The target is a LytTR family DNA-binding domain-containing protein from Lachnospiraceae, possibly represented here by a single domain. The site spreads across its strands, a helix and the adjoining loops, and mixes hydrophobic surface with several acidic side chains.

Target sequence: MEDILFIDSVDGKTFLYCSNEVYEYKDTLSSLEQMLLYTSFVRISKNCIMNLNELRSVRSYLNHRMEATMKNGEKLIVSRGYIDHLKKKLGE

The starting design is a helical minibinder of 65 residues: QSWLASLSPPRRRIVRRAERAGGLRSPFDPESQERMIELFTRIFSELPGEQFERNYRRLLRKLRQ

In silico complex, binder last:
Amino acid sequence: MEDILFIDSVDGKTFLYCSNEVYEYKDTLSSLEQMLLYTSFVRISKNCIMNLNELRSVRSYLNHRMEATMKNGEKLIVSRGYIDHLKKKLGE
Amino acid sequence: QSWLASLSPPRRRIVRRAERAGGLRSPFDPESQERMIELFTRIFSELPGEQFERNYRRLLRKLRQ
Repeated sequence: MEDILFIDSVDGKTFLYCSNEVYEYKDTLSSLEQMLLYTSFVRISKNCIMNLNELRSVRSYLNHRMEATMKNGEKLIVSRGYIDHLKKKLGE
Repeated sequence: QSWLASLSPPRRRIVRRAERAGGLRSPFDPESQERMIELFTRIFSELPGEQFERNYRRLLRKLRQ
């Protein structure tokens, strides 16, 4: 059984991304964020929640953003306004 | 299908790969709902018992409406 790597929204739809499966979840990203409070999941942009347990690394990126590389090699962008959130969860 | 056109190229590649492997899951499919319950239940196991139960009930209401 695979774990969720990240959750993304597009065109009003919310999707859970695993390594080999993608699930549509019929609720908002904000509702999921609330349900996942105090777990390893953290909001990293308006459209994305990332699982810290599946994070490999982060680095600086263009325009005051960060790039997260997941354990499966997928890359996610942490928007400027969410960087402090991420740093808090990481203990920095 | 129109949402596929709205995906960024990296996301579209992930979705197409999952689709080819039979891993693009419908929210209305009972098997997919069971798998989502399993996924979230593992996540909730990190929480204190009362918070776990509260989150589990909320999840079931959402998936089984």

At the outset, the binder's first two helices meet the target around Phe15 and Tyr17, and the loop that follows pairs its backbone with target Val22. Helix 3 lies across target Ile4, Leu16 and Tyr23, while helix 4 reaches target Tyr25 and Met35. All structures and binding effects here come from computation rather than experiment. Each candidate is built on and compared with the working design, the best one up to that point.

The first candidate changes Glu38 to Tyr and Ile43 to Leu, and the predicted result is a loss of binding relative to the starting design. Both sit in helix 3. Tyr38 rests against target Met1, which the glutamate only grazes, but Leu43 keeps target Phe41 while losing Thr39. Binder Arg42 also loses its hydrogen bond to the backbone of target Glu2. These losses may outweigh the added packing, and the starting design stays.

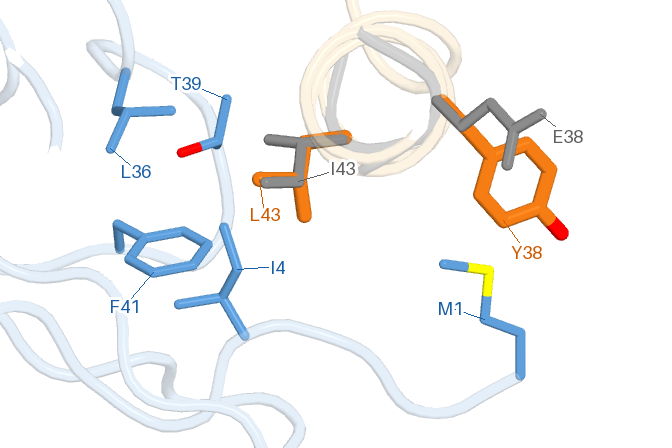
Ile43 to Leu and Glu38 to Tyr near target Met1, Thr39 and Phe41, with old side chains gray, new ones orange and target residues blue. Each close-up shows one of several predicted models, with close polar atoms joined by dashes; the description keeps to bonds found in a majority of the models.

Changing Phe28 to Asn pushes predicted binding upward. This position, in the loop before helix 3, only brushes target Lys26 with either side chain, so the contacts do not explain the gain. A small polar residue may suit the loop better than an aromatic ring with little target surface to cover. Asn28 enters the working design.

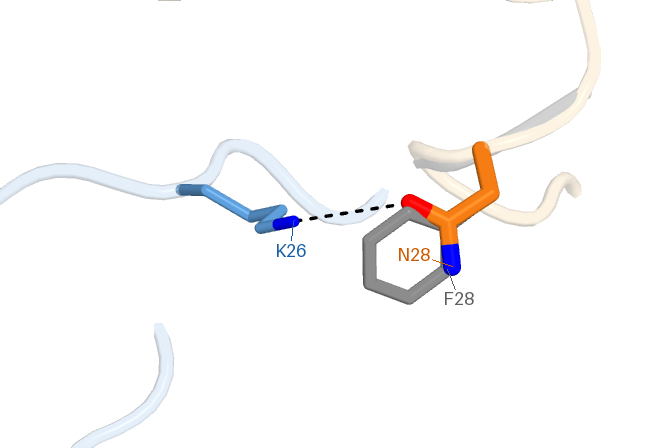
Phe28 to Asn beside target Lys26.

When introduced together, Ile43 to Lys and Arg58 to Trp severely impair modelled binding. In the working design, Ile43 lies against target Thr39 and Phe41, and Arg58 in helix 4 hydrogen-bonds to target Ser31 and leans on Met35. The candidate cannot be placed reliably on the target, so its contacts are unknown. A charge beside target Phe41 is a plausible cause, as is the bulk of tryptophan. Neither is kept.

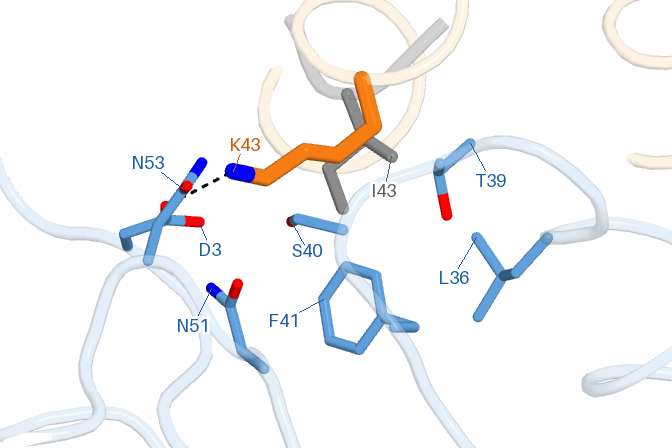
Ile43 to Lys among target Leu36, Thr39 and Phe41.

With Arg25 to Glu and Leu39 to Met included, the binder is expected to underperform the working design. Arg25, in the loop after helix 2, forms a salt bridge with target Glu21, whereas Glu25 puts a negative charge next to it. The loop's backbone hydrogen bonds to target Val22 disappear, as does the bridge from binder Arg35 to target Glu21. In helix 3, Met39 retains the leucine's contacts with target Ile4, Cys18 and Tyr23 but loses Met1. Repulsion seems the likelier problem, though it is not tested alone, and both substitutions are dropped.

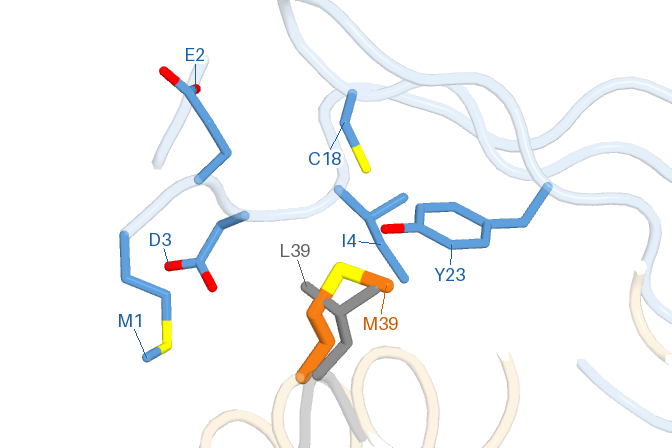
Leu39 to Met with target Met1, Ile4, Cys18 and Tyr23.

Changing Leu47 to Met is predicted to leave the binder holding the target about as tightly. Leu47, in the loop after helix 3, sits against target Tyr38 and Thr39. Methionine only skims target Met35, Leu37 and Thr39, and binder Arg58 comes away from target Met35. The looser fit appears tolerable with a flexible, nonpolar replacement, but it brings no advantage and Leu47 stays.

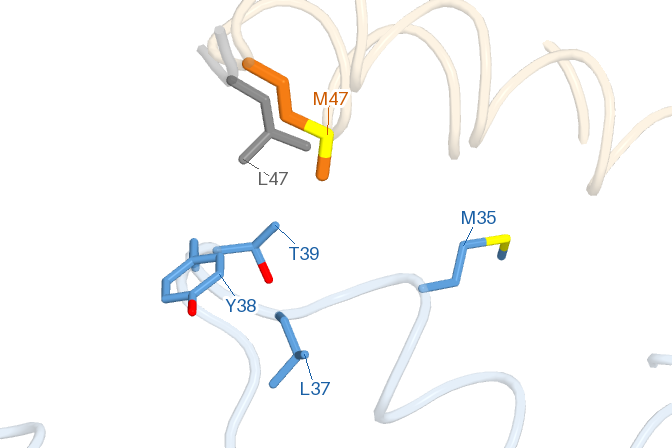
Leu47 to Met near target Met35, Leu37, Tyr38 and Thr39.

Where Arg35 is changed to His, computed affinity falls sharply. From helix 3, the arginine bridges to target Glu21 and lies along Tyr23. Histidine still touches that tyrosine and adds a hydrogen bond to it, but target Glu21 loses its salt bridges to both this position and binder Arg25. Binder Arg42 also leaves target Met1. A shorter, mostly neutral side chain apparently cannot sustain this charged cluster, so Arg35 is retained.

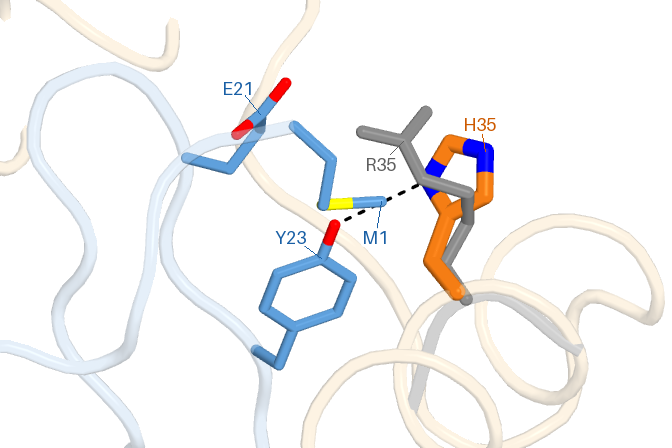
Arg35 to His with target Met1, Glu21 and Tyr23.

Binding is next examined for Ala21 to Ser with Arg58 to Glu, and the result is a predicted gain over the working design. Ser21 in helix 2 lightly touches target Asn20, where alanine has no lasting contact. Glu58 stays against target Met35 but gives up the hydrogen bond to Ser31, and binder Phe40 loses contact with target Met35. These contacts offer no clear reason for the gain, and neither substitution can be credited alone. Both are carried forward.

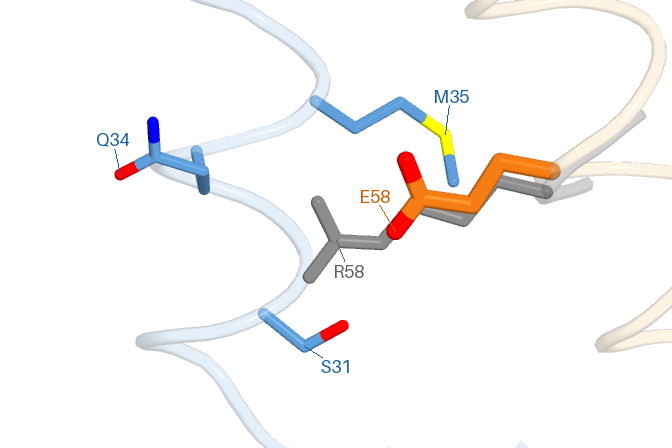
Arg58 to Glu beside target Ser31, Gln34 and Met35.

Together, Ile37 to Arg and Arg42 to Glu push modelled binding far downward. Both are in helix 3, where position 37 makes no persistent target contact before or after. Arg42, however, rests on target Met1, hydrogen-bonds to the backbone of Glu2 and forms a salt bridge with Asp3. Glu42 does none of this, and binder Leu39 loses target Cys18. Reversing a charge beside the target's acidic N-terminal stretch is the likely cost, although Arg37 may contribute. The pair is discarded.

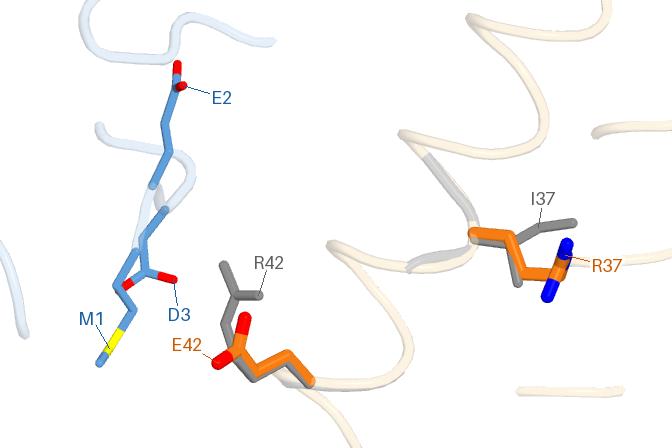
Arg42 to Glu and Ile37 to Arg, shown with target Met1, Glu2 and Asp3.

Introducing Leu39 to Trp and Leu47 to Lys greatly impairs predicted binding. Leu39 normally fits among target Met1, Ile4, Cys18 and Tyr23, and Leu47 covers target Tyr38 and Thr39. No trustworthy arrangement of the complex emerges for the candidate. Tryptophan may overfill the first patch, or lysine may be too polar for the second. Both leucines remain.

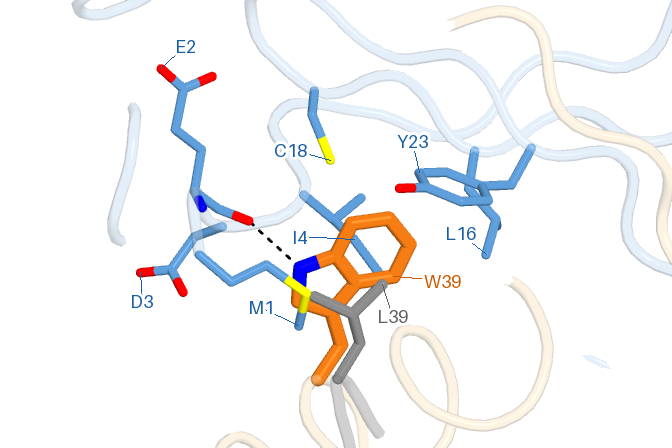
Leu39 to Trp among target Met1, Ile4, Cys18 and Tyr23.

With Ser2 changed to Pro, the binder is expected to track the working design closely. Either residue makes only glancing contact with target Asp11, though binder Trp3 loses its own contact with that aspartate. Proline is often tolerated in the first turn of a helix, which may explain the indifference here in helix 1. Ser2 is kept.

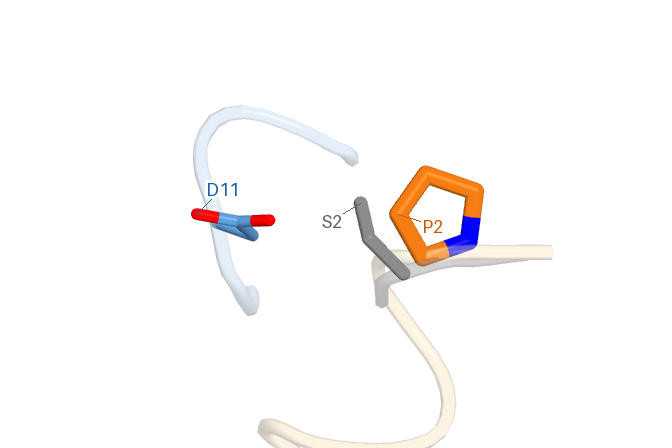
Ser2 to Pro next to target Asp11.

Changing Arg42 to Phe leaves the binder, by prediction, holding the target much less tightly. The ring scarcely reaches target Asp3, and the arginine's salt bridge there is gone, along with its contacts to target Met1 and the Glu2 backbone. A new contact between binder Ala18 and target Glu21 does not compensate. This single substitution, like the earlier glutamate, suggests that the position needs arginine's positive charge and hydrogen-bond donors. Arg42 stays.

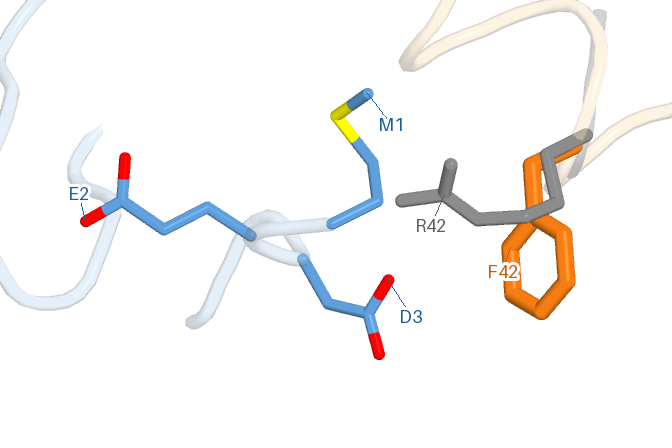
Arg42 to Phe with target Met1, Glu2 and Asp3.

Where Arg11 to Tyr and Pro27 to Arg are made, computed affinity drops steeply. Arg11 in helix 2 lies on target Phe6 and Tyr17 and bridges to Asp8 and Glu74. Tyr11 instead meets target Val10 and Phe15 as the binder shifts, and binder Trp3 loses target Asp11, Lys13 and Phe15. In the loop, Pro27 rests on target Glu24 and Lys26; Arg27 bridges to the glutamate but brings its charge close to the lysine. Arg11 may help hold the binder in register, though the proline's rigidity could matter too. Neither substitution is adopted.

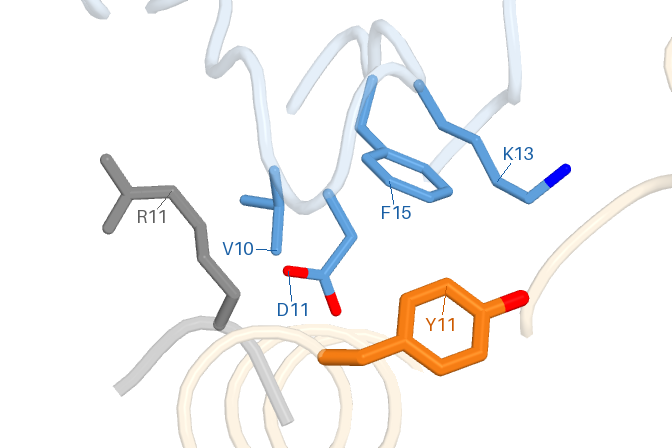
Arg11 to Tyr near target Val10 and Phe15, with the old binder laid onto the new pose.

For Arg11 to Met with Arg25 to Val, the modelled result is a large loss of binding against the working design. Met11 abandons the arginine's partners for target Val10, Asp11, Lys13 and Phe15, and binder Trp3 again loses its place. Val25 keeps the backbone bond to target Val22 and the contact with Tyr23, but touches Glu21 without a salt bridge. Both replacements tried at position 11 move to the same patch, which supports an anchoring role for the arginine without isolating it. Both arginines stay.

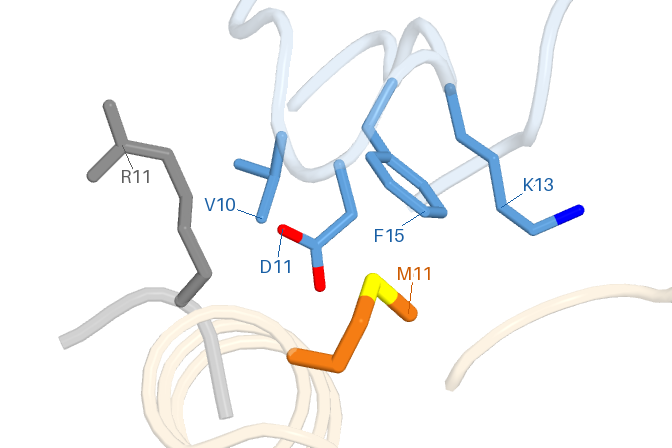
Arg11 to Met near target Val10, Asp11, Lys13 and Phe15, with the old binder superimposed on the new pose.

Pro10 to Ala and Ser32 to Ala together move predicted binding upward. Position 10 in helix 2 still just grazes target Glu74, position 32 in helix 3 still rests on target Tyr23, and binder Leu39 loses target Cys18. The contacts do not account for the gain. Alanine favors helices more than proline or serine does, so steadier helices are one possible reason. Both substitutions join the working design.

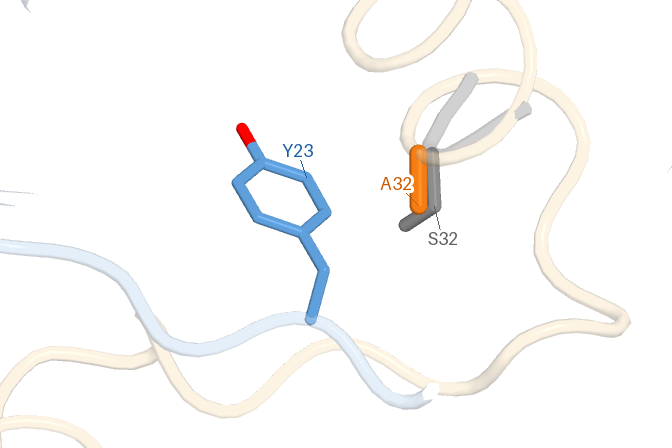
Ser32 to Ala against target Tyr23.

When introduced into this binder, Pro27 to Leu and Leu63 to Val weaken computed binding. Leu27 adds target Tyr25 to the proline's contacts with Glu24 and Lys26, but the shorter Val63 in helix 4 hardly reaches that tyrosine, which Leu63 presses against. Binder Arg25 loses a backbone hydrogen bond to target Glu24, while binder Trp3 and Leu39 lose target Asp11 and Asp3, respectively. A slacker loop or thinner packing from helix 4 could be responsible, and the pair is set aside.

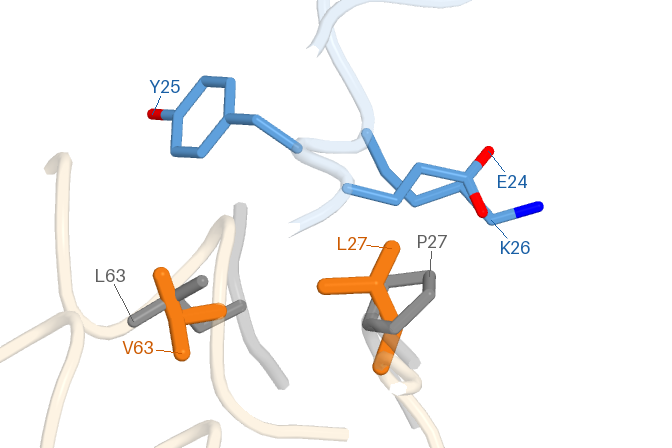
Pro27 to Leu and Leu63 to Val around target Glu24, Tyr25 and Lys26.

As long as it carries Phe40 to Lys and Lys62 to Arg, the binder is expected to fall far short of the working design. Phe40 reaches from helix 3 into a hydrophobic pocket of target Ile4, Leu16, Tyr25, Leu32 and Leu36, and Lys62 in helix 4 bridges to target Asp27. The candidate's position on the target is too uncertain to read contacts from. Since Arg62 preserves the positive charge, burying Lys40 is the more plausible cause. Neither goes forward.

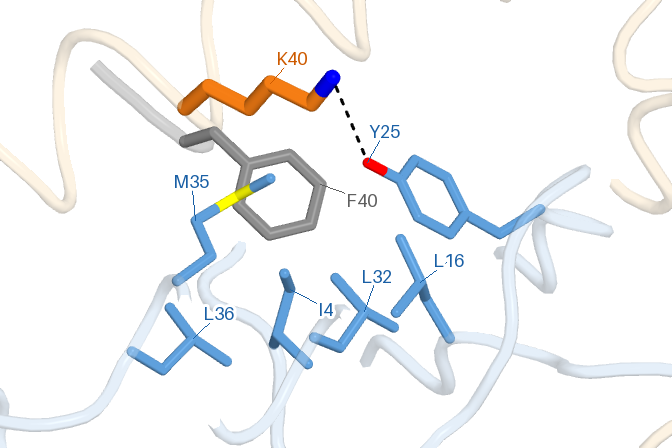
Phe40 to Lys among target Ile4, Leu16, Tyr25, Leu32 and Leu36.

Trp3 to Tyr with Leu59 to Trp is predicted to leave the binder much more loosely bound. In helix 1, Tyr3 keeps target Phe15 but loses Asp11 and Lys13. In helix 4, Trp59 retains the leucine's contact with target Tyr25, adds a hydrogen bond to it and reaches Met35. However, binder Phe40 loses target Tyr25, binder Val15 loses target Tyr17, and binder Arg11 loses its bond to the target Lys75 backbone. Reduced coverage at one end or crowding at the other may be to blame. The working design is unchanged.

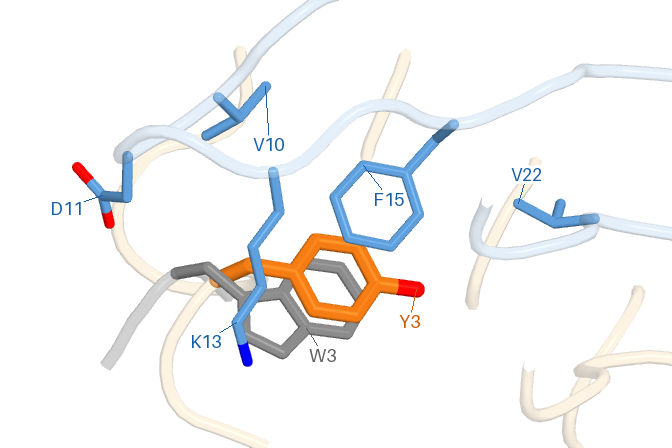
Trp3 to Tyr beside target Asp11, Lys13 and Phe15.

Where Leu47 is changed to Tyr, modelled affinity falls a long way. Tyrosine keeps the contacts with target Tyr38 and Thr39 and adds a hydrogen bond to the backbone of Ser40, so the contacts leave the loss unexplained. Given that methionine is tolerated, this loop position may accept a slim nonpolar chain more readily than a rigid ring with a polar tip. Leu47 remains.

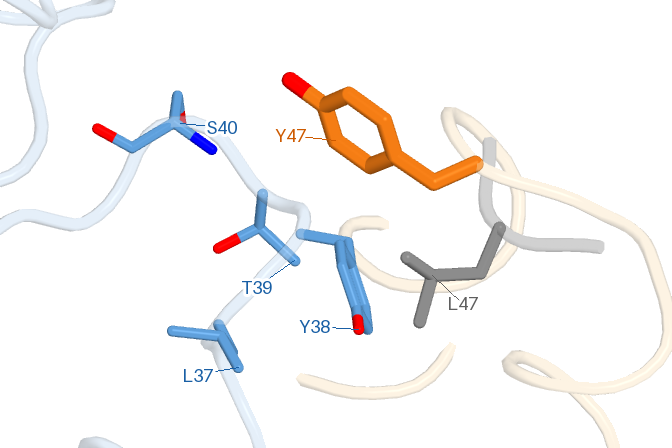
Leu47 to Tyr with target Tyr38, Thr39 and Ser40.

For the candidate with Ser21 to Trp and Gln65 to Glu, the result is a large predicted loss of binding. Whereas Ser21 only brushes target Asn20, Trp21 spreads over target Leu5, Phe6, Tyr17, Cys18, Asn72 and Glu74 and pairs its backbone with target Glu21. Meanwhile, binder Trp3 loses its patch and binder Arg11 ends up near the like charge of target Lys13. At the binder's C terminus, Glu65 forfeits the glutamine's hydrogen bond to the target Lys26 backbone. The large ring may win its contacts at the expense of established ones, though Glu65 could share the cost. Both are dropped.

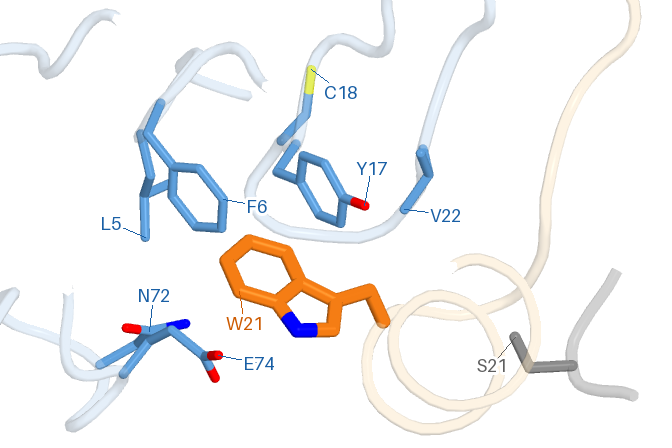
Ser21 to Trp near target Phe6, Tyr17, Cys18 and Glu74, with the old binder overlaid on the new pose.

The best design overall carries Pro10 to Ala, Ala21 to Ser, Phe28 to Asn, Ser32 to Ala and Arg58 to Glu. It is predicted to bind far better than the starting design, and its interface is modelled with confidence.

Final sequence: QSWLASLSPARRRIVRRAERSGGLRSPNDPEAQERMIELFTRIFSELPGEQFERNYRELLRKLRQ

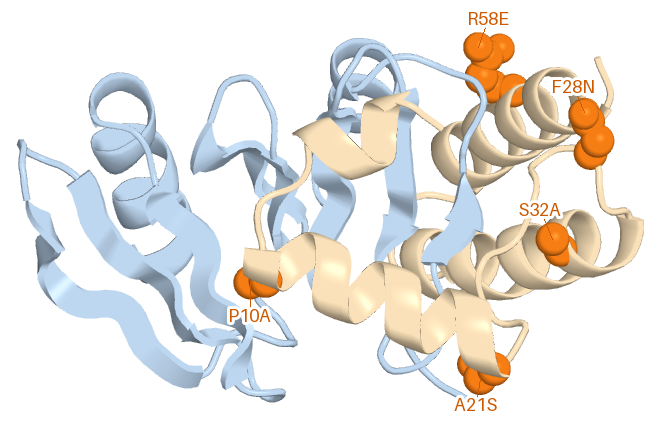
The whole final complex, with the target pale blue, the binder pale orange and side chains that differ from the start as orange spheres.

Against this target, the predictions favor a closely fitted hydrophobic face on binder helix 3. Phe40 fills the pocket around target Leu16 and Leu32, flanked by binder Met36, Leu39 and Ile43. Leucine or methionine suits binder position 47, and binder Leu59 and Leu63 cover target Tyr25. Elsewhere, binder Trp3 lies on target Lys13 and Phe15, and the backbone of binder Gly23 and Arg25 pairs with the target strand containing Val22.

Around this packing, the predictions favor arginines facing the target's acids: binder Arg42 at target Asp3, binder Arg11 at target Asp8 and Glu74, and binder Arg25 and Arg35 by target Glu21 and Tyr23. Single substitutions support Arg42 and Arg35, although in the final model it is Arg25 that holds the bridge to target Glu21. The case for Arg11, Arg25 and most of the hydrophobic positions rests on contacts and, where tried, paired substitutions.

The predictions disfavor removing those arginines, putting lysine into the hydrophobic face, and adding large aromatic rings, even when the rings make extra contacts. The computed gains come instead from alanine or polar residues at lightly engaged positions, with the main anchors left in place.